# Fitting a minibinder to the strands and helices of TsaE

The binder covered an exposed strand edge, a neighbouring helix and nearby loops on TsaE, a tRNA threonylcarbamoyladenosine biosynthesis protein from Desulfobacterales. All structures and changes in binding described here came from computation, with nothing measured.

Target sequence: MAKTPEYRIQIDSLSAEETRKLGEIIGKGISTGLFVAMTGELGSGKTVFVQGLAAGLDVPGDAYVTSPTYTLINEYPARIRLVHCDLYRLDPDSDFEDIGIRELFTGSEVVAVEWAERLGNDLPSDRLEARFEIVNDDVRRIYLTAYGQLPTDLLTKTIQPAVPAESNRGKRKKHRG

Starting 65-residue minibinder: MSEKLTEEEKEEIKEIMKEKGIRYSPTEEEENYPLLLFKGDELYYIFVNEKGEIEEIEKKKIESQ

Folding the sequences together gives this model.
């Protein structure tokens, strides 16, 4: 499959409520299956972001979306079915096929995975990555990276519209020899 | 479409950033890309120079979704 363009943005969120709202805005923009890979320290906002995604996907009672750290996988009925995975406790020697993770993303669900670095080479090539950094007690820095056309279109229509004012901004200028 | 903040509005955002300990430093990456701040239902596009000084702030309301 041909490689698709990478698209990246960095967003500072001032509170858990704004982190949740960011997830909701992205979730409302989702119109097809999407793999969402999340990384970051414990307490960095991954689950709060998924609560937002759930709200944007119209999961009933989205306040009850909690990290499936012990259950591994929780599934929610939604406008597009939400599958929430937490790989924190996954044994490094585990066979992902035995726990069914690969079967979870068929292209028709939103699959949100916390501690996704554990997947290594099993990460889908087309995906949205979200990396969460703790800046301080309140502030989280969230790096969103789109791999593939669909995640790129999602980010550009929800968070980062076409090139801002001062039309020369965008891609890095290449040095000429 | 985003819109530029007035000078008064920019100072308000700068104060919030200072209170919250938000600082941007130039990096080798995409210097020309705006840094984003999400506050309330508005997304702020923050343009910084090589010294980390804020040159411009634009905002976009995210309400219709």
């Amino acid at each position: 499959m041909a490689k698709t363009p990478e698209y990246r943005i960095q967003i500072d969120s001032l509170s858990a409520e704004e982190t949740r709202k960011l997830g909701e805005i992205i979730g409302k923009g989702i119109s097809t299956g999407l793999f969402v890979a999340m990384t970051g320290e414990l307490g960095s906002g991954k689950t709060v972001f998924v609560q937002g995604l759930a709200a944007g996907l119209d999961v009933p009672g989205d306040a009850y979306v909690t990290s499936p750290t012990y259950t591994l996988i929780n599934e929610y009925p939604a406008r597009i079915r939400l599958v929430h995975c937490d790989l924190y406790r996954l044994d490094p020697d585990s066979d992902f096929e035995d726990i069914g993770i690969r079967e979870l993303f068929t292209g028709s669900e939103v699959v949100a995975v916390e501690w996704a670095e554990r997947l290594g080479n099993d990460l889908p090539s087309d995906r949205l990555e979200a990396r969460f950094e703790i800046v301080n007690d309140d502030v989280r820095r969230i790096y969103l990276t789109a791999y593939g056309q669909l995640p790129t279109d999602l980010l550009t229509k929800t968070i980062q519209p076409a090139v801002p004012a001062e039309s020369n901004r965008g891609k890095r200028k290449k040095h000429r020899g | 479409m985003s819109e530029k903040l007035t000078e008064e509005e920019k100072e308000e955002i700068k104060e919030i950033m200072k209170e919250k300990g938000i600082r941007y430093s130039p990096t080798e990456e995409e210097e020309n890309y705006p840094l984003l701040l999400f506050k309330g239902d508005e997304l702020y596009y923050i343009f910084v120079n090589e010294k980390g000084e804020i040159e411009e702030i634009e905002k976009k309301k995210i309400e219709s979704q």

The binder's second strand paired with the target backbone at Q10 and D12, with side chains reaching the target helix around L22 and the loops bearing V139 and P161. Each round mutated the template, the best binder so far, and was judged against it.

## Round 1: I to M at position 22, F to L at position 38

Binder I22 lay against target D12 and V139. Binder F38 hydrogen-bonded backbone to backbone with target D12 and covered E18, K21, L22 and I25. Swapped into the template, the pair left predicted binding about the same and was not kept. The binder shifted, but M22 retained its partners and L38 lost only I25. Both sites apparently tolerated another sizeable hydrophobic side chain.

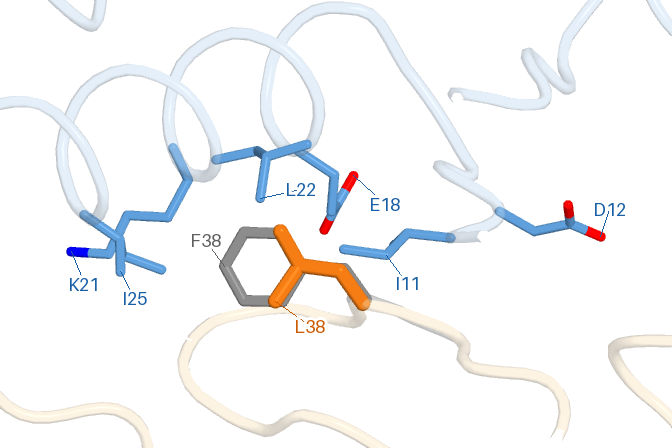
F to L at position 38 beside target E18, K21, L22 and I25, with the old side chain gray, the new one orange and target residues blue. Dashes in these pictures mark polar contacts in a single prediction; the text goes by what most predictions agree on, which may be fewer bonds.

## Round 2: L to H at position 37, F to V at position 38

Binder L37 touched target D12 and L14, while F38 covered the target helix. The variant's predicted grip loosened, so the template stood. In a shifted pose, H37 kept L14 and hydrogen-bonded to target E18, but V38 touched only K21 and lost the backbone bond to D12. Valine may have been too short, though histidine could share the blame.

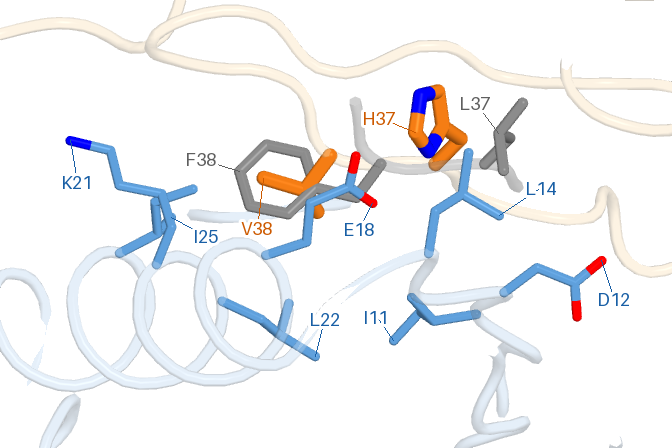
L to H at position 37 and F to V at position 38, near target D12, L14, E18 and K21.

## Round 3: P to I at position 34

Binder P34, in the loop before the second strand, had no lasting hold on the target. Had this mutation been adopted, the target was predicted to be held more weakly, so it was dropped. I34 reached target P161, but the binder moved. Proline restricts the backbone, and its shaping of this loop may have mattered more than the added contact.

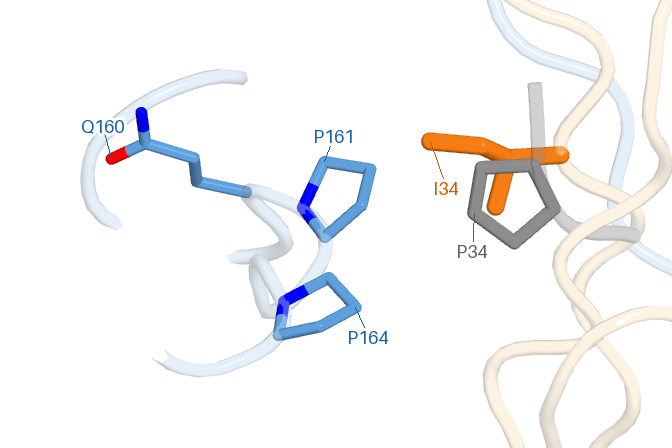
P to I at position 34, near target Q160, P161 and P164.

## Round 4: N to E at position 32

Binder N32, in the same loop, only grazed target R169. The bottom line was essentially unaffected predicted binding, and the template stayed. E32 also only grazed R169. Opposite charges can attract, but no salt bridge formed, perhaps because the target's tail was too mobile.

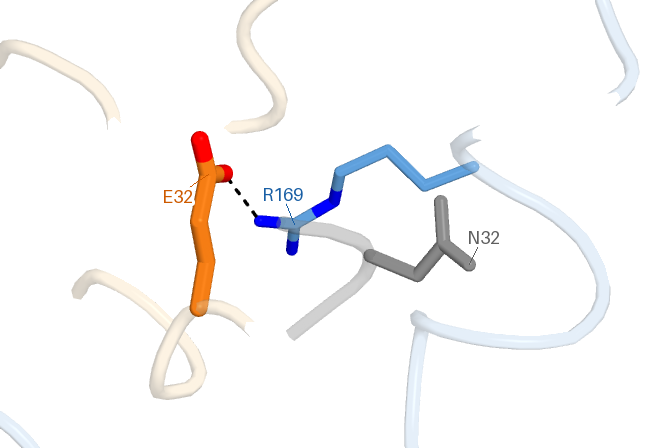
N to E at position 32 near target R169, with the old binder overlaid on the new pose.

## Round 5: I to R at position 22

Binder I22 rested in a loop against target D12 and V139. Placed in the template, arginine impaired predicted binding and was discarded. R22 left both partners and merely brushed target N136, while the binder shifted and its K20 lost a backbone bond to N136. A long, charged side chain probably could not replace the hydrophobic fit against V139, even with acidic D12 nearby.

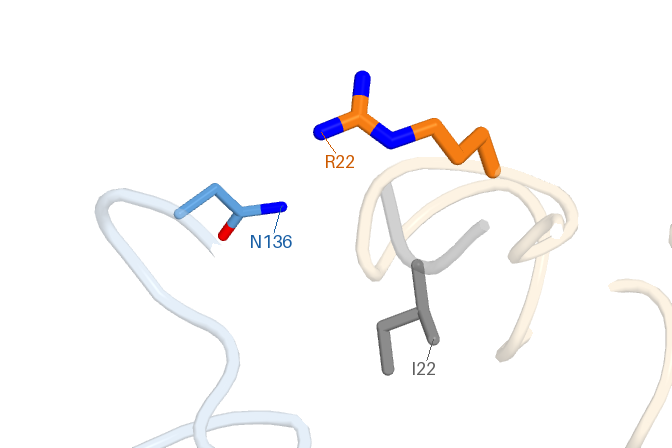
I to R at position 22 near target N136, with the old binder overlaid on the new pose.

## Round 6: E to V at position 30, P to S at position 34

Binder E30, in the second helix, skimmed target G170, K171 and R172, while P34 had no regular partner. The modelled grip slackened, and neither mutation was kept. Neither new residue engaged the target, and the pose changed. This fitted a structural role for proline, although the loss of E30 could also have contributed.

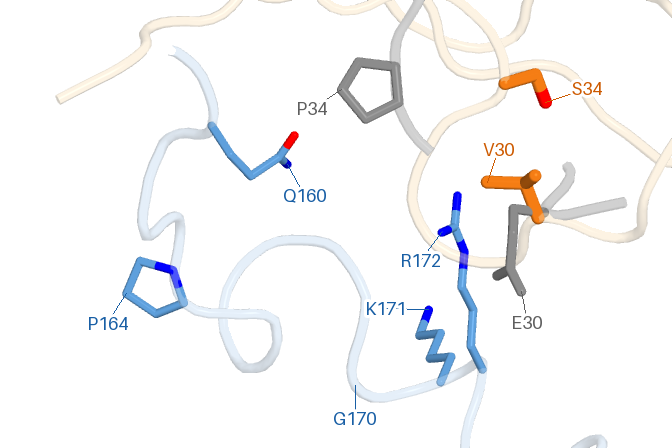
E to V at position 30 and P to S at position 34, near target Q160, P164 and G170 to R172.

## Round 7: K to N at position 20

Binder K20, in the first helix, touched target L14, made a backbone hydrogen bond with N136 and formed a salt bridge with D138. With the mutation adopted, the target was predicted to be held more tightly, and this variant became the template. N20 gave up the salt bridge, kept the N136 bond and settled against V139. Binder R23 gained a backbone bond with target R141, and P34 reached target I9. The shorter side chain may have seated better against the target loop, while an exposed salt bridge is often worth little.

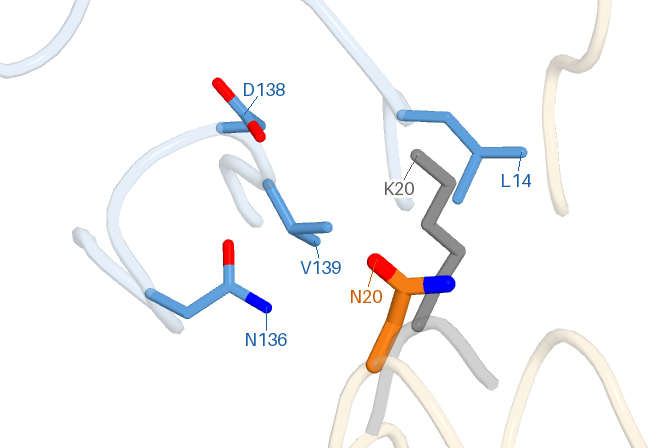
K to N at position 20, among target L14, N136, D138 and V139.

## Round 8: L to A at position 36, S to L at position 64

Binder L36 paired with the target backbone at Q10 and D12 and leaned on I11. Near the binder's end, S64 scarcely reached target K28. The verdict was improved predicted binding, and both mutations entered the template. A36 lost I11 but preserved the strand pairing, while L64 lay across target K21, E24, I25 and K28. Leucine plausibly suited I25 and the hydrocarbon stems of its charged neighbours, but neither mutation was tested alone.

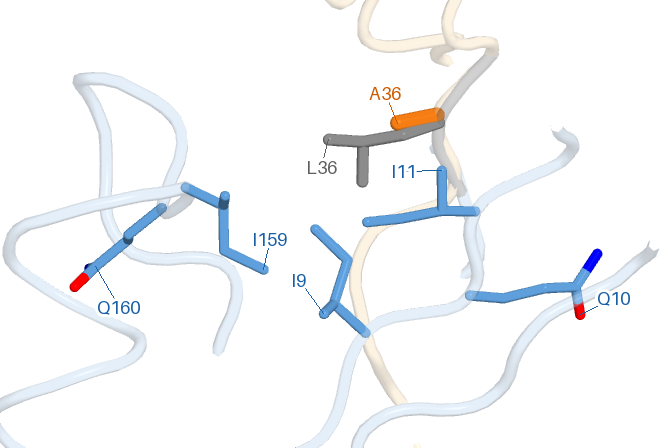
L to A at position 36, beside target I9, Q10 and I11.

## Round 9: E to V at position 29, Y to F at position 45

Binder E29 made no consistent target contact. Y45, on the third strand, hydrogen-bonded to the backbone of target I159 and touched Q160 and P161. Swapped in together, the mutations boosted predicted binding and were carried forward. F45, lacking the hydroxyl, nestled among target I9, I159, Q160 and P161, a largely nonpolar patch that probably suited it. V29 remained unengaged, but neighbouring binder E28 gained a hydrogen bond to target Q10 and a salt bridge with R141, so either mutation could have helped.

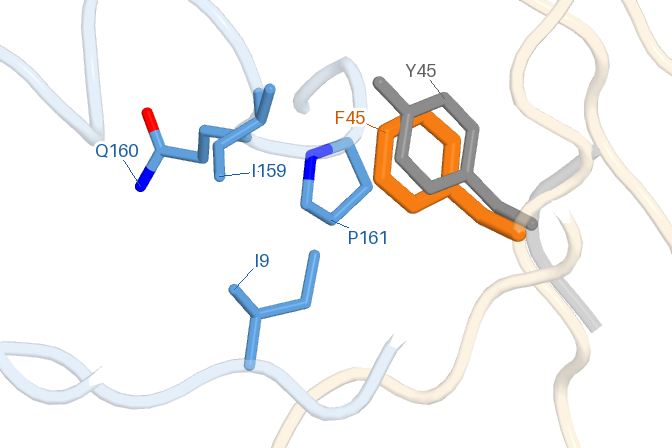
Y to F at position 45, among target I9, I159, Q160 and P161.

## Round 10: E to D at position 31

Binder E31, in the second helix, had no stable target partner. The predicted grip neither tightened nor loosened appreciably, and the template remained. D31 was equally detached, so shortening this acidic side chain probably changed little at the interface.

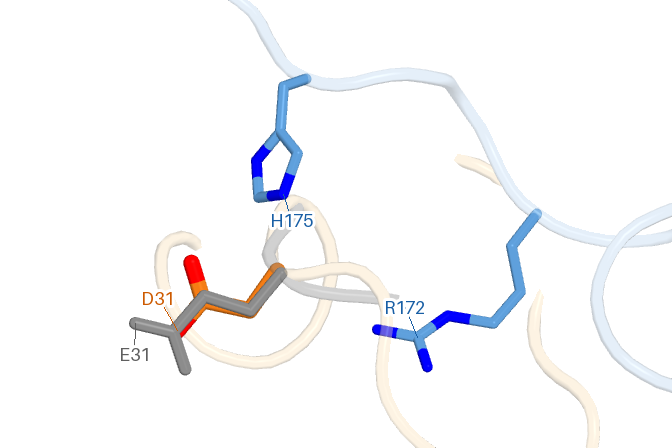
E to D at position 31, with target R172 and H175.

## Round 11: I to Q at position 16, Y to L at position 33

Binder I16, in the first helix, brushed target L14, and loop residue Y33 rested on target R8. Adopting both would have meant a weaker predicted hold, so they were set aside. Q16 still brushed L14, while L33 touched target R8, I9, Q10 and Y143. However, binder E28 lost its hydrogen bond to Y143, and P34 left target P161. Those losses may have outweighed the gains, or glutamine may have unsettled the binder's own packing.

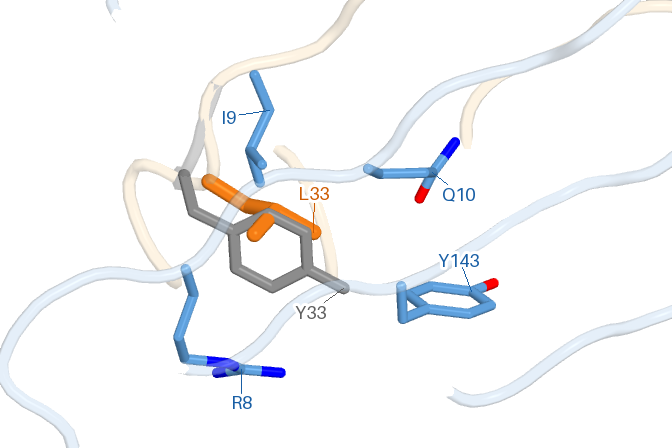
Y to L at position 33, beside target R8, I9, Q10 and Y143.

## Round 12: I to H at position 22, E to M at position 31

Binder I22 still sat against target D12 and V139, and E31 remained free. The result was far poorer predicted binding, and the pair was rejected. M31 found no partner, and H22 only skimmed target R141. As the binder moved, its N20, R23 and E28 lost hydrogen bonds with target N136, R141 and Q10, respectively. Echoing the arginine variant, this suggested that position 22 needed a nonpolar side chain, although M31 was not ruled out as a cause.

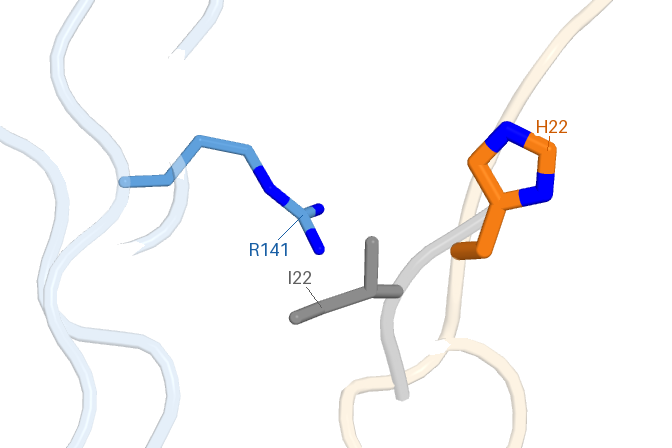
I to H at position 22 near target R141, with the old binder overlaid on the new pose.

## Round 13: L to I at position 37

Binder L37 contacted target D12 and L14 from the pairing strand. In the template, isoleucine did not noticeably alter predicted binding and was not retained. I37 kept only L14, while binder F38 gained a backbone bond with that residue. Similar size and hydrophobicity probably made the exchange an even one.

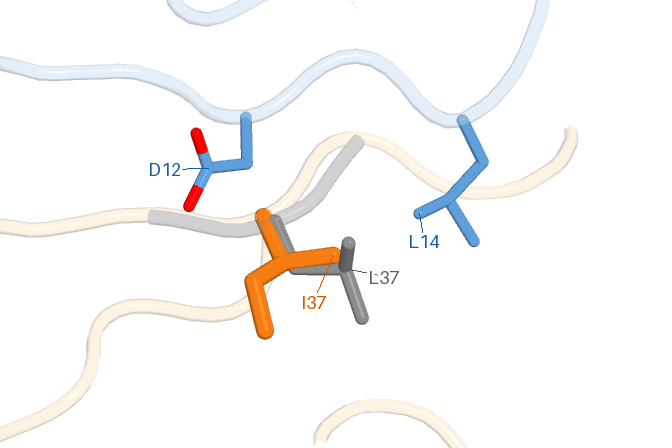
L to I at position 37, beside target D12 and L14.

## Round 14: E to W at position 28, F to R at position 38

Binder E28 hydrogen-bonded to target Q10 and Y143 and formed a salt bridge with R141. F38 spanned target E18, K21, L22 and I25. The predicted grip loosened sharply, and the template was unchanged. W28 lost the whole polar network. R38 kept the D12 backbone bond and made a salt bridge with E18, but abandoned K21, L22 and I25. That charge pair seemed poor compensation, though either mutation could have dominated the loss.

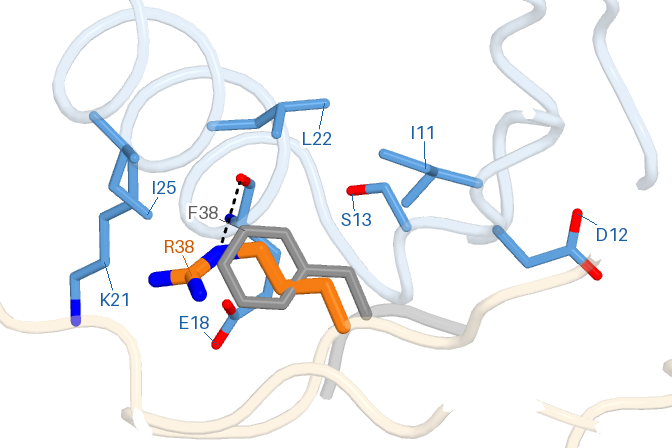
F to R at position 38, near target D12, E18, K21, L22 and I25.

## Round 15: A to L at position 36, L to G at position 37

Binder A36 paired with target Q10 and D12, and L37 touched D12 and L14. With both mutations, the target was expected to be held far more weakly, so neither was adopted. The variant could not be placed reliably, leaving no contacts to interpret. Earlier templates had accommodated L36, making glycine the likelier cause, since it removes a side chain and tends to destabilize strands.

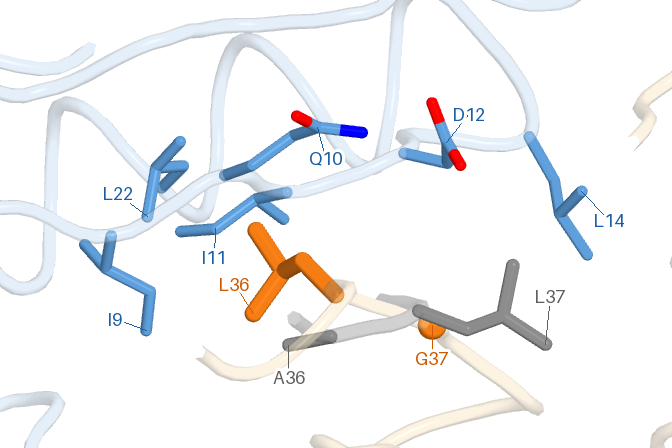
A to L at position 36 and L to G at position 37 near target Q10, D12 and L14, with the variant overlaid on the earlier design's pose.

## Round 16: G to T at position 21, L to Y at position 43

Binder G21, in a loop, grazed target V135, while L43, on the third strand, touched target I11 and I159. The bottom line was poorer predicted binding, and the template stood. T21 still only grazed V135. Y43 kept I159, traded I11 for target L22 and hydrogen-bonded to the backbone of T158. Tyrosine may have been too bulky, or the loop may have needed glycine's flexibility; the contacts did not settle which.

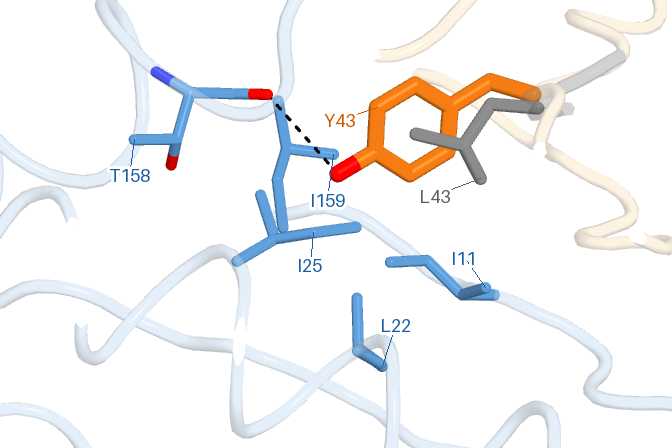
L to Y at position 43, among target I11, L22, I25, T158 and I159.

## What this target wants from a binder

The best design emerged in round 9 and carried N20, V29, A36, F45 and L64. Its predicted binding was far better than the starting design's, and its interface was modelled with confidence.

Final sequence: MSEKLTEEEKEEIKEIMKENGIRYSPTEVEENYPLALFKGDELYFIFVNEKGEIEEIEKKKIELQ

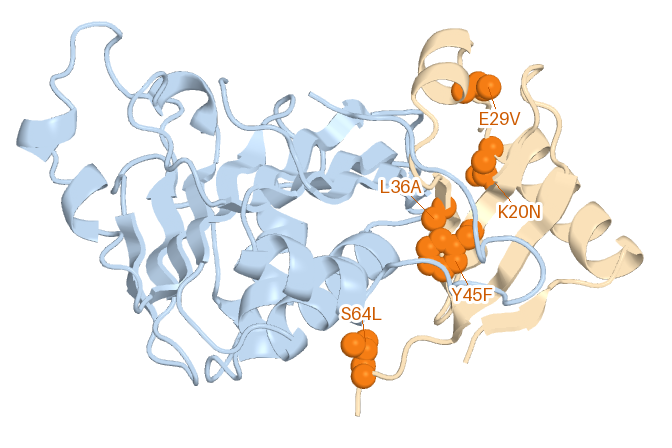
The whole final complex, with the target pale blue, the binder pale orange and side chains that differ from the start as orange spheres.

The predictions favored a binder strand paired with target Q10 and D12 through positions 36 and 38, flanked by hydrophobic side chains. Alanine sufficed at 36, leucine or isoleucine suited 37, and phenylalanine or leucine at 38 covered the target helix. Isoleucine or methionine at 22 fitted against target V139. The best design also placed L43 and F45 around target I159, and L64 against target I25.

Among polar side chains, the predictions favored asparagine over lysine at 20, and E28 faced target Q10, R141 and Y143 in the best design. They argued against arginine at 22 and isoleucine in place of P34. Less certainly, because the mutations came in pairs, they discouraged histidine at 22, tryptophan at 28, serine at 34, glycine or histidine at 37, valine or arginine at 38, and tyrosine at 43. Overall, they favored preserving the strand pairing and nonpolar fit over adding an isolated hydrogen bond or salt bridge.